Interviewer: The starting design is an antibody Fv against a Streptomyces carboxypeptidase regulatory-like domain-containing protein.

Starting design: VH: QVQLQQSGPRLVRPSQTLSLTCAISGDSISNTRSIWSWIRQSPSRGLEWLGRTHYYYRWLNDYAVSVKSRITVNPDTSRNQFTLQLNSVTPEDTALYYCARAAQDSSYGYEGFAYWGQGTLVTVSS VL: QSALTQPASVSGSPGQSITISCTGTSSDVENFDFLSWYQQHPDKAPKVLLYEVTERPSGVSSRFSGSKSGNTASLTISGLQAEDQADYHCSSFGNHGYIVFGGGTKLTVL

Target: MADEIGAEALIIRGRVRDSLGVALPRAVVTLSGAGGGRHLVKTRSAEDGGFTVIAPTHGEYLLAAFSPQLGSQSVAVRLDGRPVEVEFHIDVPGVPGVVPET

The predicted pose of the binder on its target:
């Protein structure tokens, strides 16, 4: 069982933005096992695009953000002893992205 | 309350362009939370989504692969309506055509197609 | 391979419960949280019964309920009534955000 410090190790945080860098509130964020399939956790992004997901265990996952207007973006996530930060930038078709290099 | 009123010709000759209009009341076509679609129904294909238009920084369109080379969906903000143009029609395009609105609900995300026009049966024949 | 597969027909007697399935590919399961169900009576436009698998719009009877397991979503109609005789369609997002419909299911109330 994880100790009190280990509870932070199950956290995935970040923001959902469009490819112009603008926050997407109320996007659906889902956590699935690494191969996809059944959603283990589902949440919505906040007004600033922020989200927090708590995984059930350490391991490998697929994290996805979806907007019915723009579609989805998925990333593989591995939780192995520390929290993970994920930034989504869902593409706005036909508009050049302005997201700065990081 | 949102209402969608369809208009357009019911008979179109092969190789011509099918054009239909959907007039919107009770919502703005420029509402960034609303997505405006055309859907058709035939005995051989059932319900078939054709394409959509919606406003998000600019007017965005998505079209079904099966019709992408022949379809245009255009918003008309001055008349609060949107149109379907389907070029080079064949008898296989004979169907009951609907316009529909889906909205992104802040609490539950995507509402699905909660509002539909009355339907227009379009026959493509000589 | 069809994106969403439904049985062509189902039947039940008044007062019974029936279930209509809608099965998709693995990529459709990823988008399956946005699956919706529609009821369509003859010569009428479809009417949304459920969206996001389980959510009922205002005015839709609680006799209609939804669930999913794996890559299959289910519509359950309890306390079957004669007016439930209709066609039923599922819809979801396919790959890259395209919208897809199932082939439809004709429900006969015996």
């Amino acid at each position: 069982m994880a100790d009190e410090i280990g509870a932070e190790a199950l956290i995935i945080r970040g923001r959902v933005r469009d490819s112009l860098g603008v926050a997407l509130p109320r996007a659906v964020v889902t956590l699935s096992g690494a191969g996809g399939g059944r959603h283990l956790v589902k949440t919505r992004s906040a007004e600033d695009g922020g989200f927090t997901v708590i995984a059930p265990t350490h391991g490998e996952y697929l994290l996805a953000a979806f907007s019915p207007q723009l579609g989805s973006q998925s990333v593989a996530v591995r939780l192995d002893g520390r929290p993970v930060e994920v930034e989504f930038h869902i593409d706005v078709p036909g508009v050049p992205g302005v997201v700065p290099e990081t | 309350q949102v209402q969608l009123q369809q208009s357009g010709p019911r008979l179109v000759r092969p190789s011509q362009t099918l054009s239909l209009t959907c007039a919107i009341s009770g919502d703005s076509i420029s509402n960034t939370r609303s997505i405006w679609s055309w859907i058709r129904q035939s005995p051989s294909r059932g319900l078939e989504w054709l394409g959509r238009t919606h406003y998000y920084y600019r007017w965005l369109n998505d079209y079904a692969v099966s019709v992408k080379s022949r379809i245009t969906v255009n918003p008309d903000t001055s008349r609060n309506q949107f149109t379907l143009q389907l070029n080079s029609v064949t008898p296989e395009d004979t169907a009951l055509y609907y316009c529909a609105r889906a909205a992104q609900d802040s609490s539950y995300g995507y509402e699905g197609f909660a509002y539909w026009g009355q339907g227009t049966l379009v026959t493509v024949s000589s | 391979q069809s994106a969403l597969t439904q049985p062509a027909s189902v039947s039940g007697s008044p007062g019974q419960s029936i279930t209509i399935s809608c099965t998709g590919t693995s990529s459709d399961v990823e988008n399956f949280d946005f699956l919706s169900w529609y009821q369509q009576h003859p010569d009428k436009a479809p009417k949304v019964l459920l969206y996001e698998v389980t959510e009922r719009p205002s005015g839709v009877s609680s006799r209609f309920s939804g669930s999913k397991s794996g890559n299959t979503a289910s519509l359950t109609i309890s306390g079957l009534q004669a007016e439930d005789q209709a066609d039923y369609h599922c819809s979801s997002f396919g790959n890259h955000g395209y919208i897809v419909f199932g082939g439809g299911t004709k429900l006969t109330v015996l």

How does it sit?

Designer: Numbering sequentially along each chain, heavy CDR2 meets target D18, P68 and Q69, heavy CDR3 reaches target R26 and P68, and light-chain phenylalanines cover target V28, F66 and P68. All structures and binding changes here are computed predictions, unconfirmed by measurement.

Interviewer: Heavy T32 hydrogen-bonds to target Q69 through its backbone. Is T32H likely to gain or lose affinity?

Designer: Likely neither, so the start remains the current lead. Histidine keeps that bond, which needs no particular side chain, though heavy R52 loses its bond to target Q69.

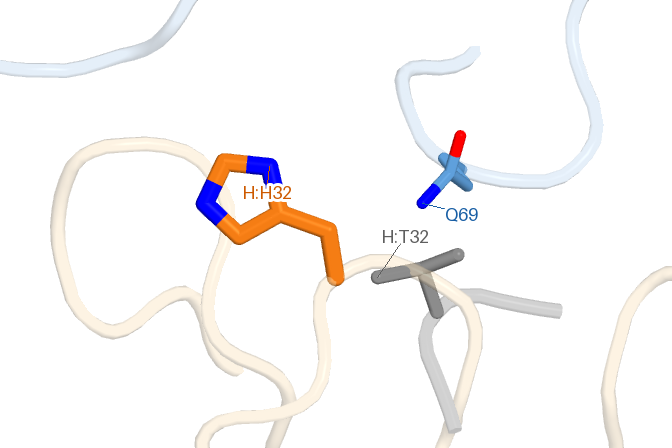
Heavy T32H beside target Q69, with the old side chain gray, the new orange and the target blue. Here and below, any dashes link polar atoms that lie close in one sampled model; only those that persist from model to model count as bonds in the text.

Interviewer: Are heavy H54F and Q104F likely to strengthen binding?

Designer: Heavy H54 touches target Q69 and hydrogen-bonds to its backbone, while heavy Q104 rests on target P68. The pair is predicted to strengthen binding, and this variant becomes the current lead. Heavy F54 keeps the contact without the bond, and heavy F104 covers both target residues. Aromatic packing probably helps, but neither edit can be credited alone.

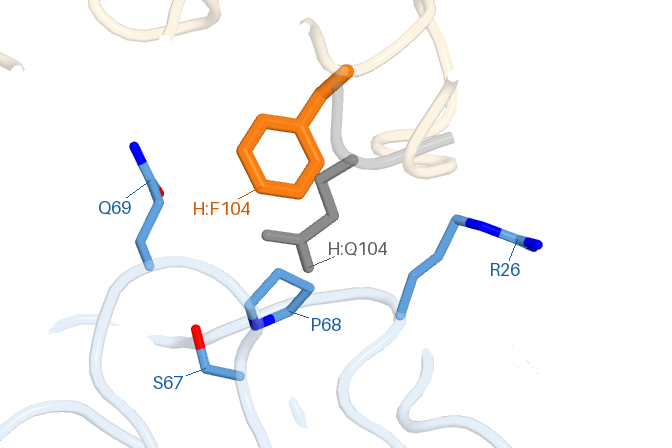
Heavy Q104F with target R26, S67, P68 and Q69.

Interviewer: Heavy T32 still has its backbone bond, and heavy S107 grazes target R26. Should I expect T32S with S107G to boost binding?

Designer: No, expect no change. Both contacts persist, suggesting these side chains contribute little.

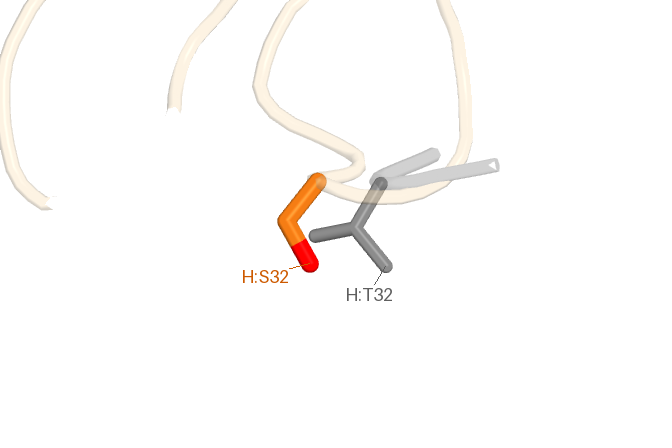
Heavy T32S, with no target residue near enough to draw.

Interviewer: Heavy Y110 lies against target P68, and light N31 against target F66. How does Y110F with N31V compare?

Designer: It probably underperforms the current lead. Heavy F110 keeps its contact, but light V31 moves to target H39 and the pose shifts. Heavy R58 loses target G94 and V95, which may explain the decline.

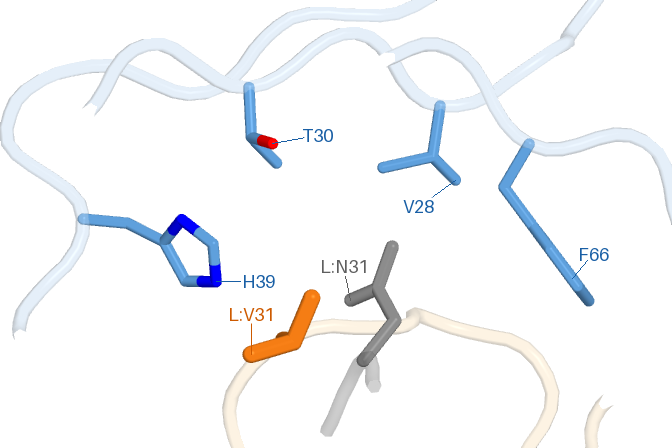
Light N31V with target V28, T30, H39 and F66.

Interviewer: Heavy L60 touches target P93. Would L60F hold the target more firmly?

Designer: No, less firmly, the predictions say. The ring adds target V92, but heavy R52 loses its bonds to the backbone of target P68 and Q69, probably a poor trade.

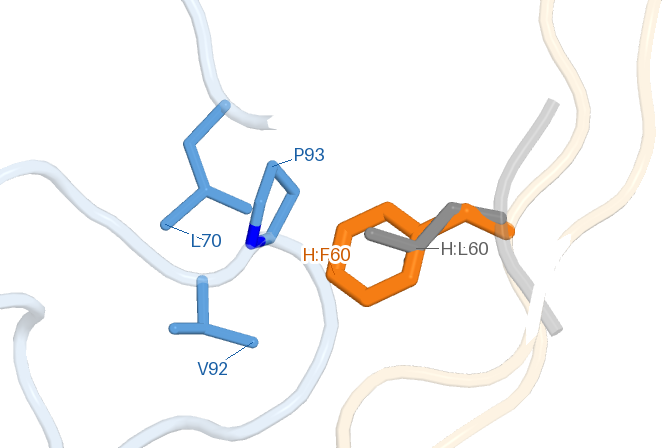
Heavy L60F with target L70, V92 and P93.

Interviewer: Does the variant with heavy R52W and Y56F outperform the current lead?

Designer: Heavy R52 makes those backbone bonds, while heavy Y56 hydrogen-bonds to target D18 and contacts target Q69, L70 and V92. The variant is predicted to underperform badly. No reliable pose emerges, so blaming the removed hydrogen-bonding groups is only an inference.

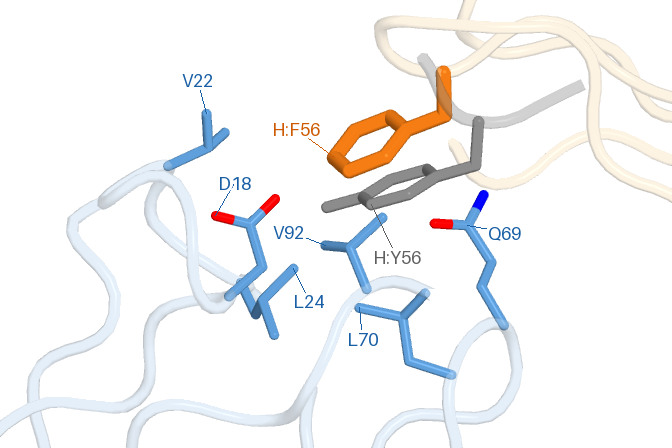
Heavy Y56F with target D18, Q69, L70 and V92.

Interviewer: Heavy G109 grazes target R26, and light F93 covers target F66 and P68. Does G109R with F93R gain or lose affinity?

Designer: Affinity is predicted to hold. Heavy R109 contacts target R26 despite their like charges, while light R93 keeps the packing and bonds to target P68's backbone. Gains and repulsion may cancel.

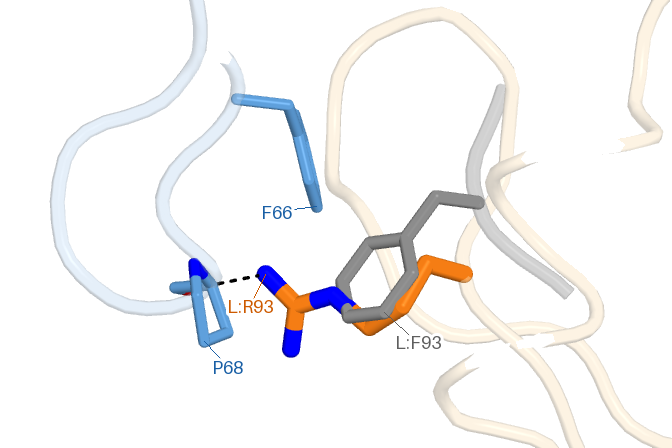
Light F93R with target F66 and P68.

Interviewer: Light E52 forms salt bridges with target R26 and R44. Is E52I, with light F93V at that same packing site, likely to strengthen binding?

Designer: No, it is expected to weaken it greatly. The bridges vanish, light V93 retains only target F66, and heavy CDR2 loses contacts. New bonds between light N95 and target S72 apparently cannot replace the lost charge pairing and bulk.

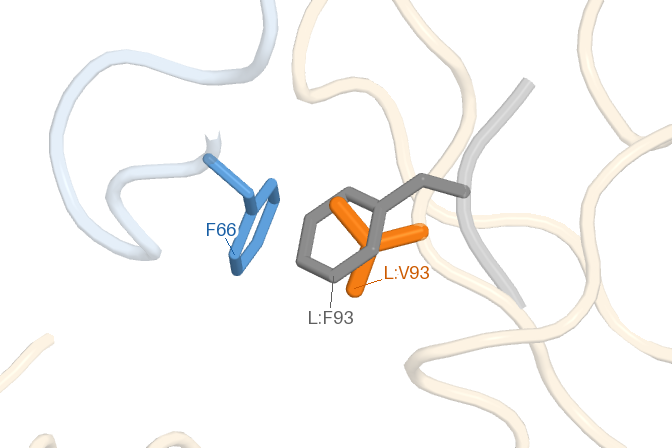
Light F93V near target F66, with the old binder overlaid on the new pose.

Interviewer: Should I expect a boost from heavy G109N, where glycine only brushes target R26?

Designer: Yes, a boost is predicted, and this becomes the current lead. Asparagine rests against target R26 and hydrogen-bonds to it. A neutral acceptor plausibly suits arginine, adding contact without repulsion.

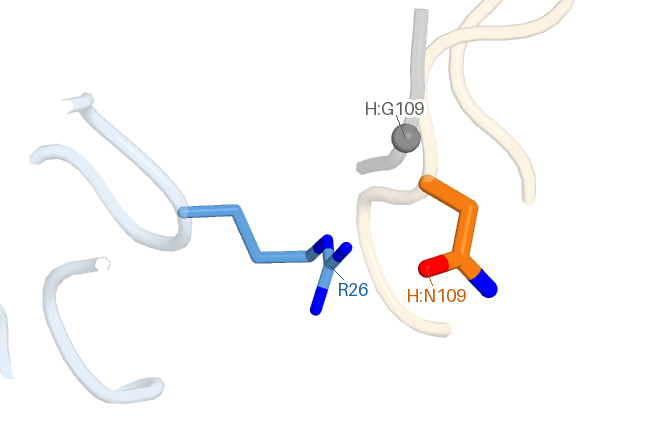
Heavy G109N with target R26.

Interviewer: Heavy Y56 bonds to target D18, and heavy L60 touches target P93. How does Y56F with L60Y compare?

Designer: It probably falls far below the current lead. Heavy F56, lacking the hydroxyl, moves toward target V22 and L24, and heavy Y60 takes over the bond to target D18. Heavy Y57 loses target L20, and heavy R58 its backbone bond with target P93. That rearrangement seems costly.

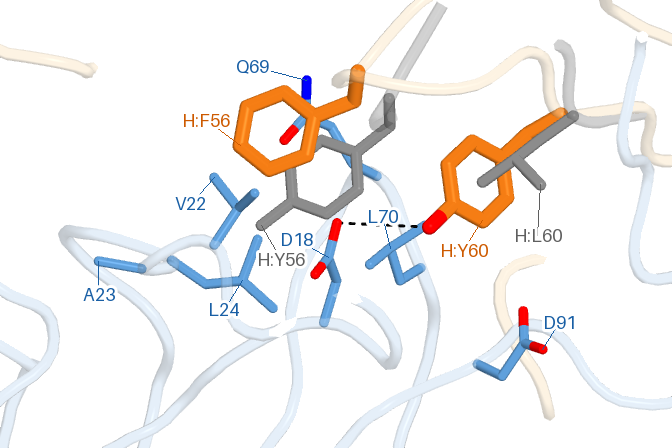
Heavy Y56F and L60Y near target D18, V22, L24 and L70, with the old binder overlaid on the new pose.

Interviewer: Light N31 leans on target F66. Would N31D grip more firmly?

Designer: No, the modelled grip is about the same. Aspartate swaps that contact for a salt bridge with target K42, apparently an even exchange.

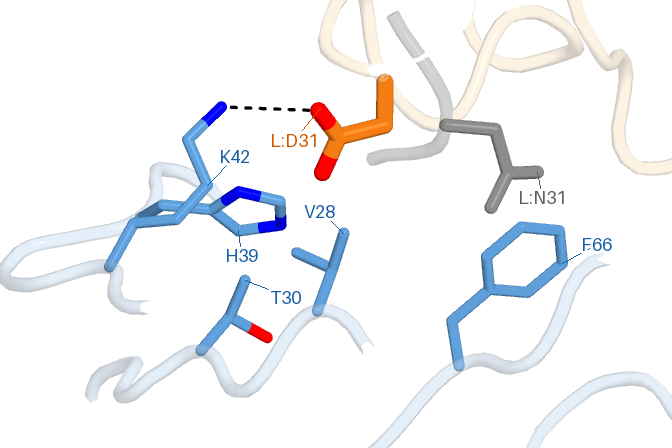
Light N31D with target H39, K42 and F66.

Interviewer: Heavy T32 now skims target Q69, while light F34 contacts target V28, R44, F66 and P68. Does T32I with F34I outperform the current lead?

Designer: No, predicted binding is on par. Heavy I32 stays peripheral, and light I34 loses only target R44. An aliphatic side chain seems adequate for this hydrophobic patch.

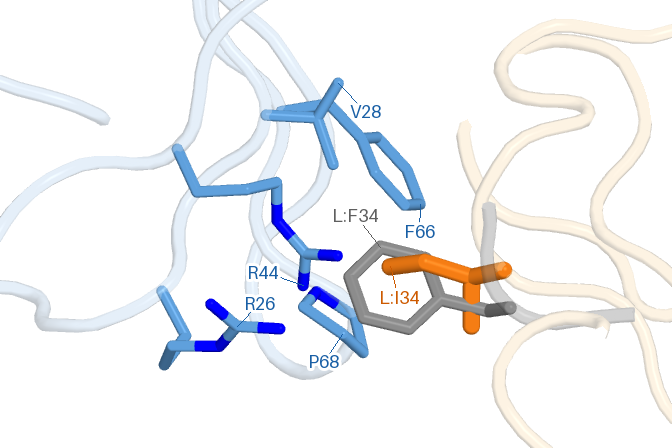
Light F34I with target V28, R44, F66 and P68.

Interviewer: On that same patch, is light F34N likely to gain or lose affinity?

Designer: It is predicted to lose a great deal. Asparagine retains only target F66, the pose shifts, and heavy L60 and light N31 lose their packing. A small polar group probably covers the patch poorly.

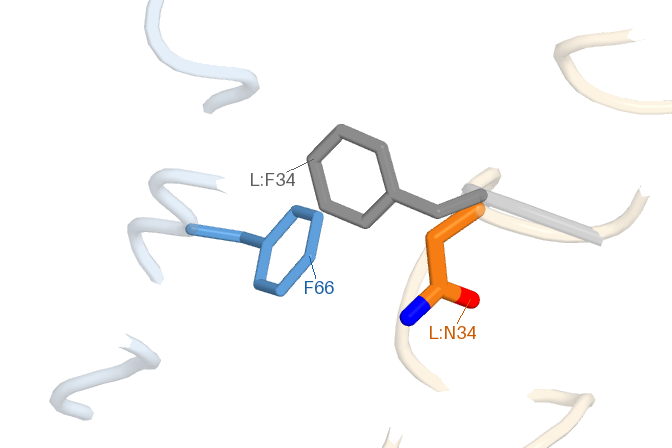
Light F34N near target F66, with the old binder overlaid on the new pose.

Interviewer: Heavy F54 rests on target Q69, while light H96 has no stable contact. Is F54S with H96Q likely to strengthen binding?

Designer: No, it is expected to weaken it. Heavy S54 hydrogen-bonds to target Q69, and light Q96 remains unengaged. The ring may be worth more than the bond, though the edits aren't separated.

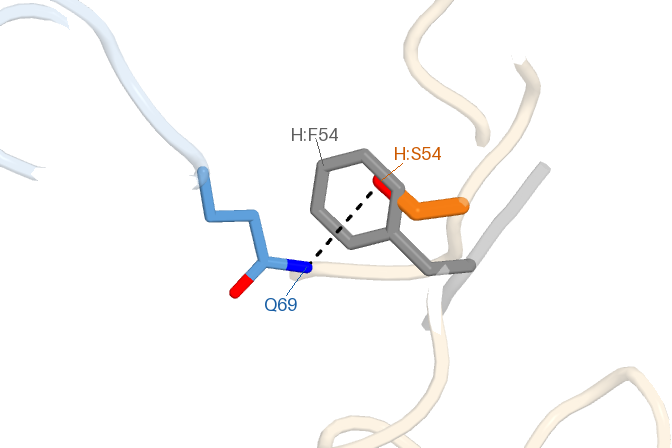
Heavy F54S with target Q69.

Interviewer: Should I expect light N31G, at the contact with target F66, to boost binding?

Designer: No, expect no change. Glycine hardly reaches target F66, suggesting that contact is dispensable.

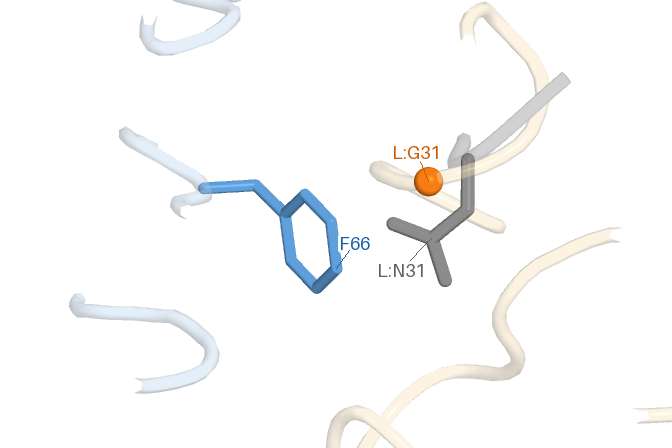
Light N31G with target F66.

Interviewer: Heavy R52 bonds to target P68 and Q69, and light H96 has no regular partner. How does R52G with H96G compare?

Designer: It probably trails the current lead by far. Neither glycine engages the target steadily, heavy Y56 loses target Q69, and heavy Y110 loses target P68. The arginine may anchor its neighbours' packing.

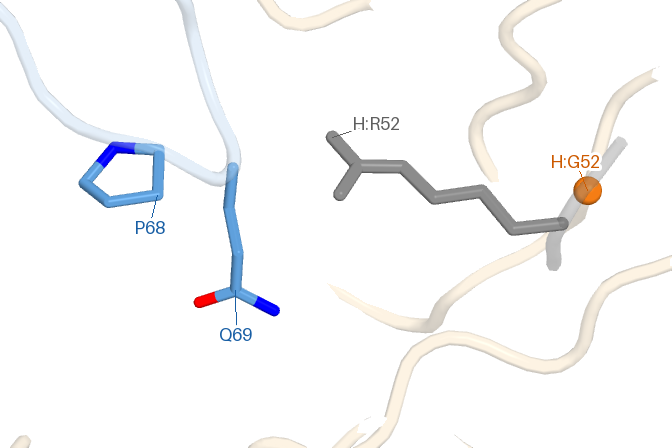
Heavy R52G with target P68 and Q69.

Interviewer: Would heavy R58Y with light E30Q hold on more firmly?

Designer: Heavy R58 bonds to target P93's backbone and contacts target G94 and V95, while light E30 brushes target H39. The predicted hold is much weaker. Heavy Y58 bonds to target V92's backbone instead, and light Q30 contacts target V28, T30, H39 and F66. The contacts don't readily explain so large a drop.

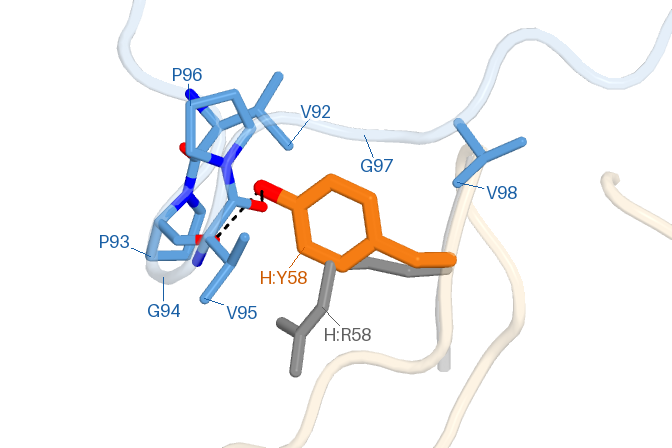
Heavy R58Y with target V92, P93, G94 and V95.

Interviewer: Which design is best overall?

Designer: The one carrying heavy H54F, Q104F and G109N. It is predicted to bind far better than the start, with moderate confidence in its interface.

Final design: VH: QVQLQQSGPRLVRPSQTLSLTCAISGDSISNTRSIWSWIRQSPSRGLEWLGRTFYYYRWLNDYAVSVKSRITVNPDTSRNQFTLQLNSVTPEDTALYYCARAAFDSSYNYEGFAYWGQGTLVTVSS VL: QSALTQPASVSGSPGQSITISCTGTSSDVENFDFLSWYQQHPDKAPKVLLYEVTERPSGVSSRFSGSKSGNTASLTISGLQAEDQADYHCSSFGNHGYIVFGGGTKLTVL

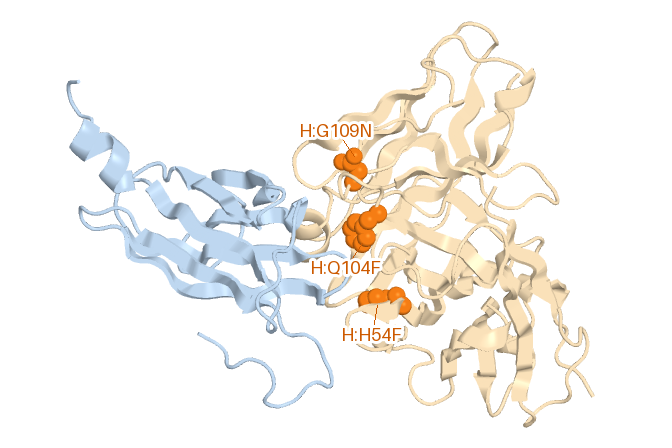
The final complex, with the target pale blue, the binder pale orange and the changed side chains as orange spheres.

Interviewer: What does this target want from a binder?

Designer: Around target P68 and Q69, the predictions favor heavy R52 for backbone bonds and the heavy F54 and F104 pair for packing. Target V28, F66 and P68 want hydrophobic cover from light 34, whether phenylalanine or isoleucine, and probably a large side chain at light 93. Target R26 suits neutral, polar heavy N109, with acidic light E52 bridging target R26 and R44.

They also favor keeping heavy Y56 for target D18, and heavy R58 and L60 by target P93. Avoid a small polar residue at light 34 and aromatics at heavy 60. Replacing heavy R52, Y56 or R58, or light E52, also looks costly, though that evidence comes only from paired edits.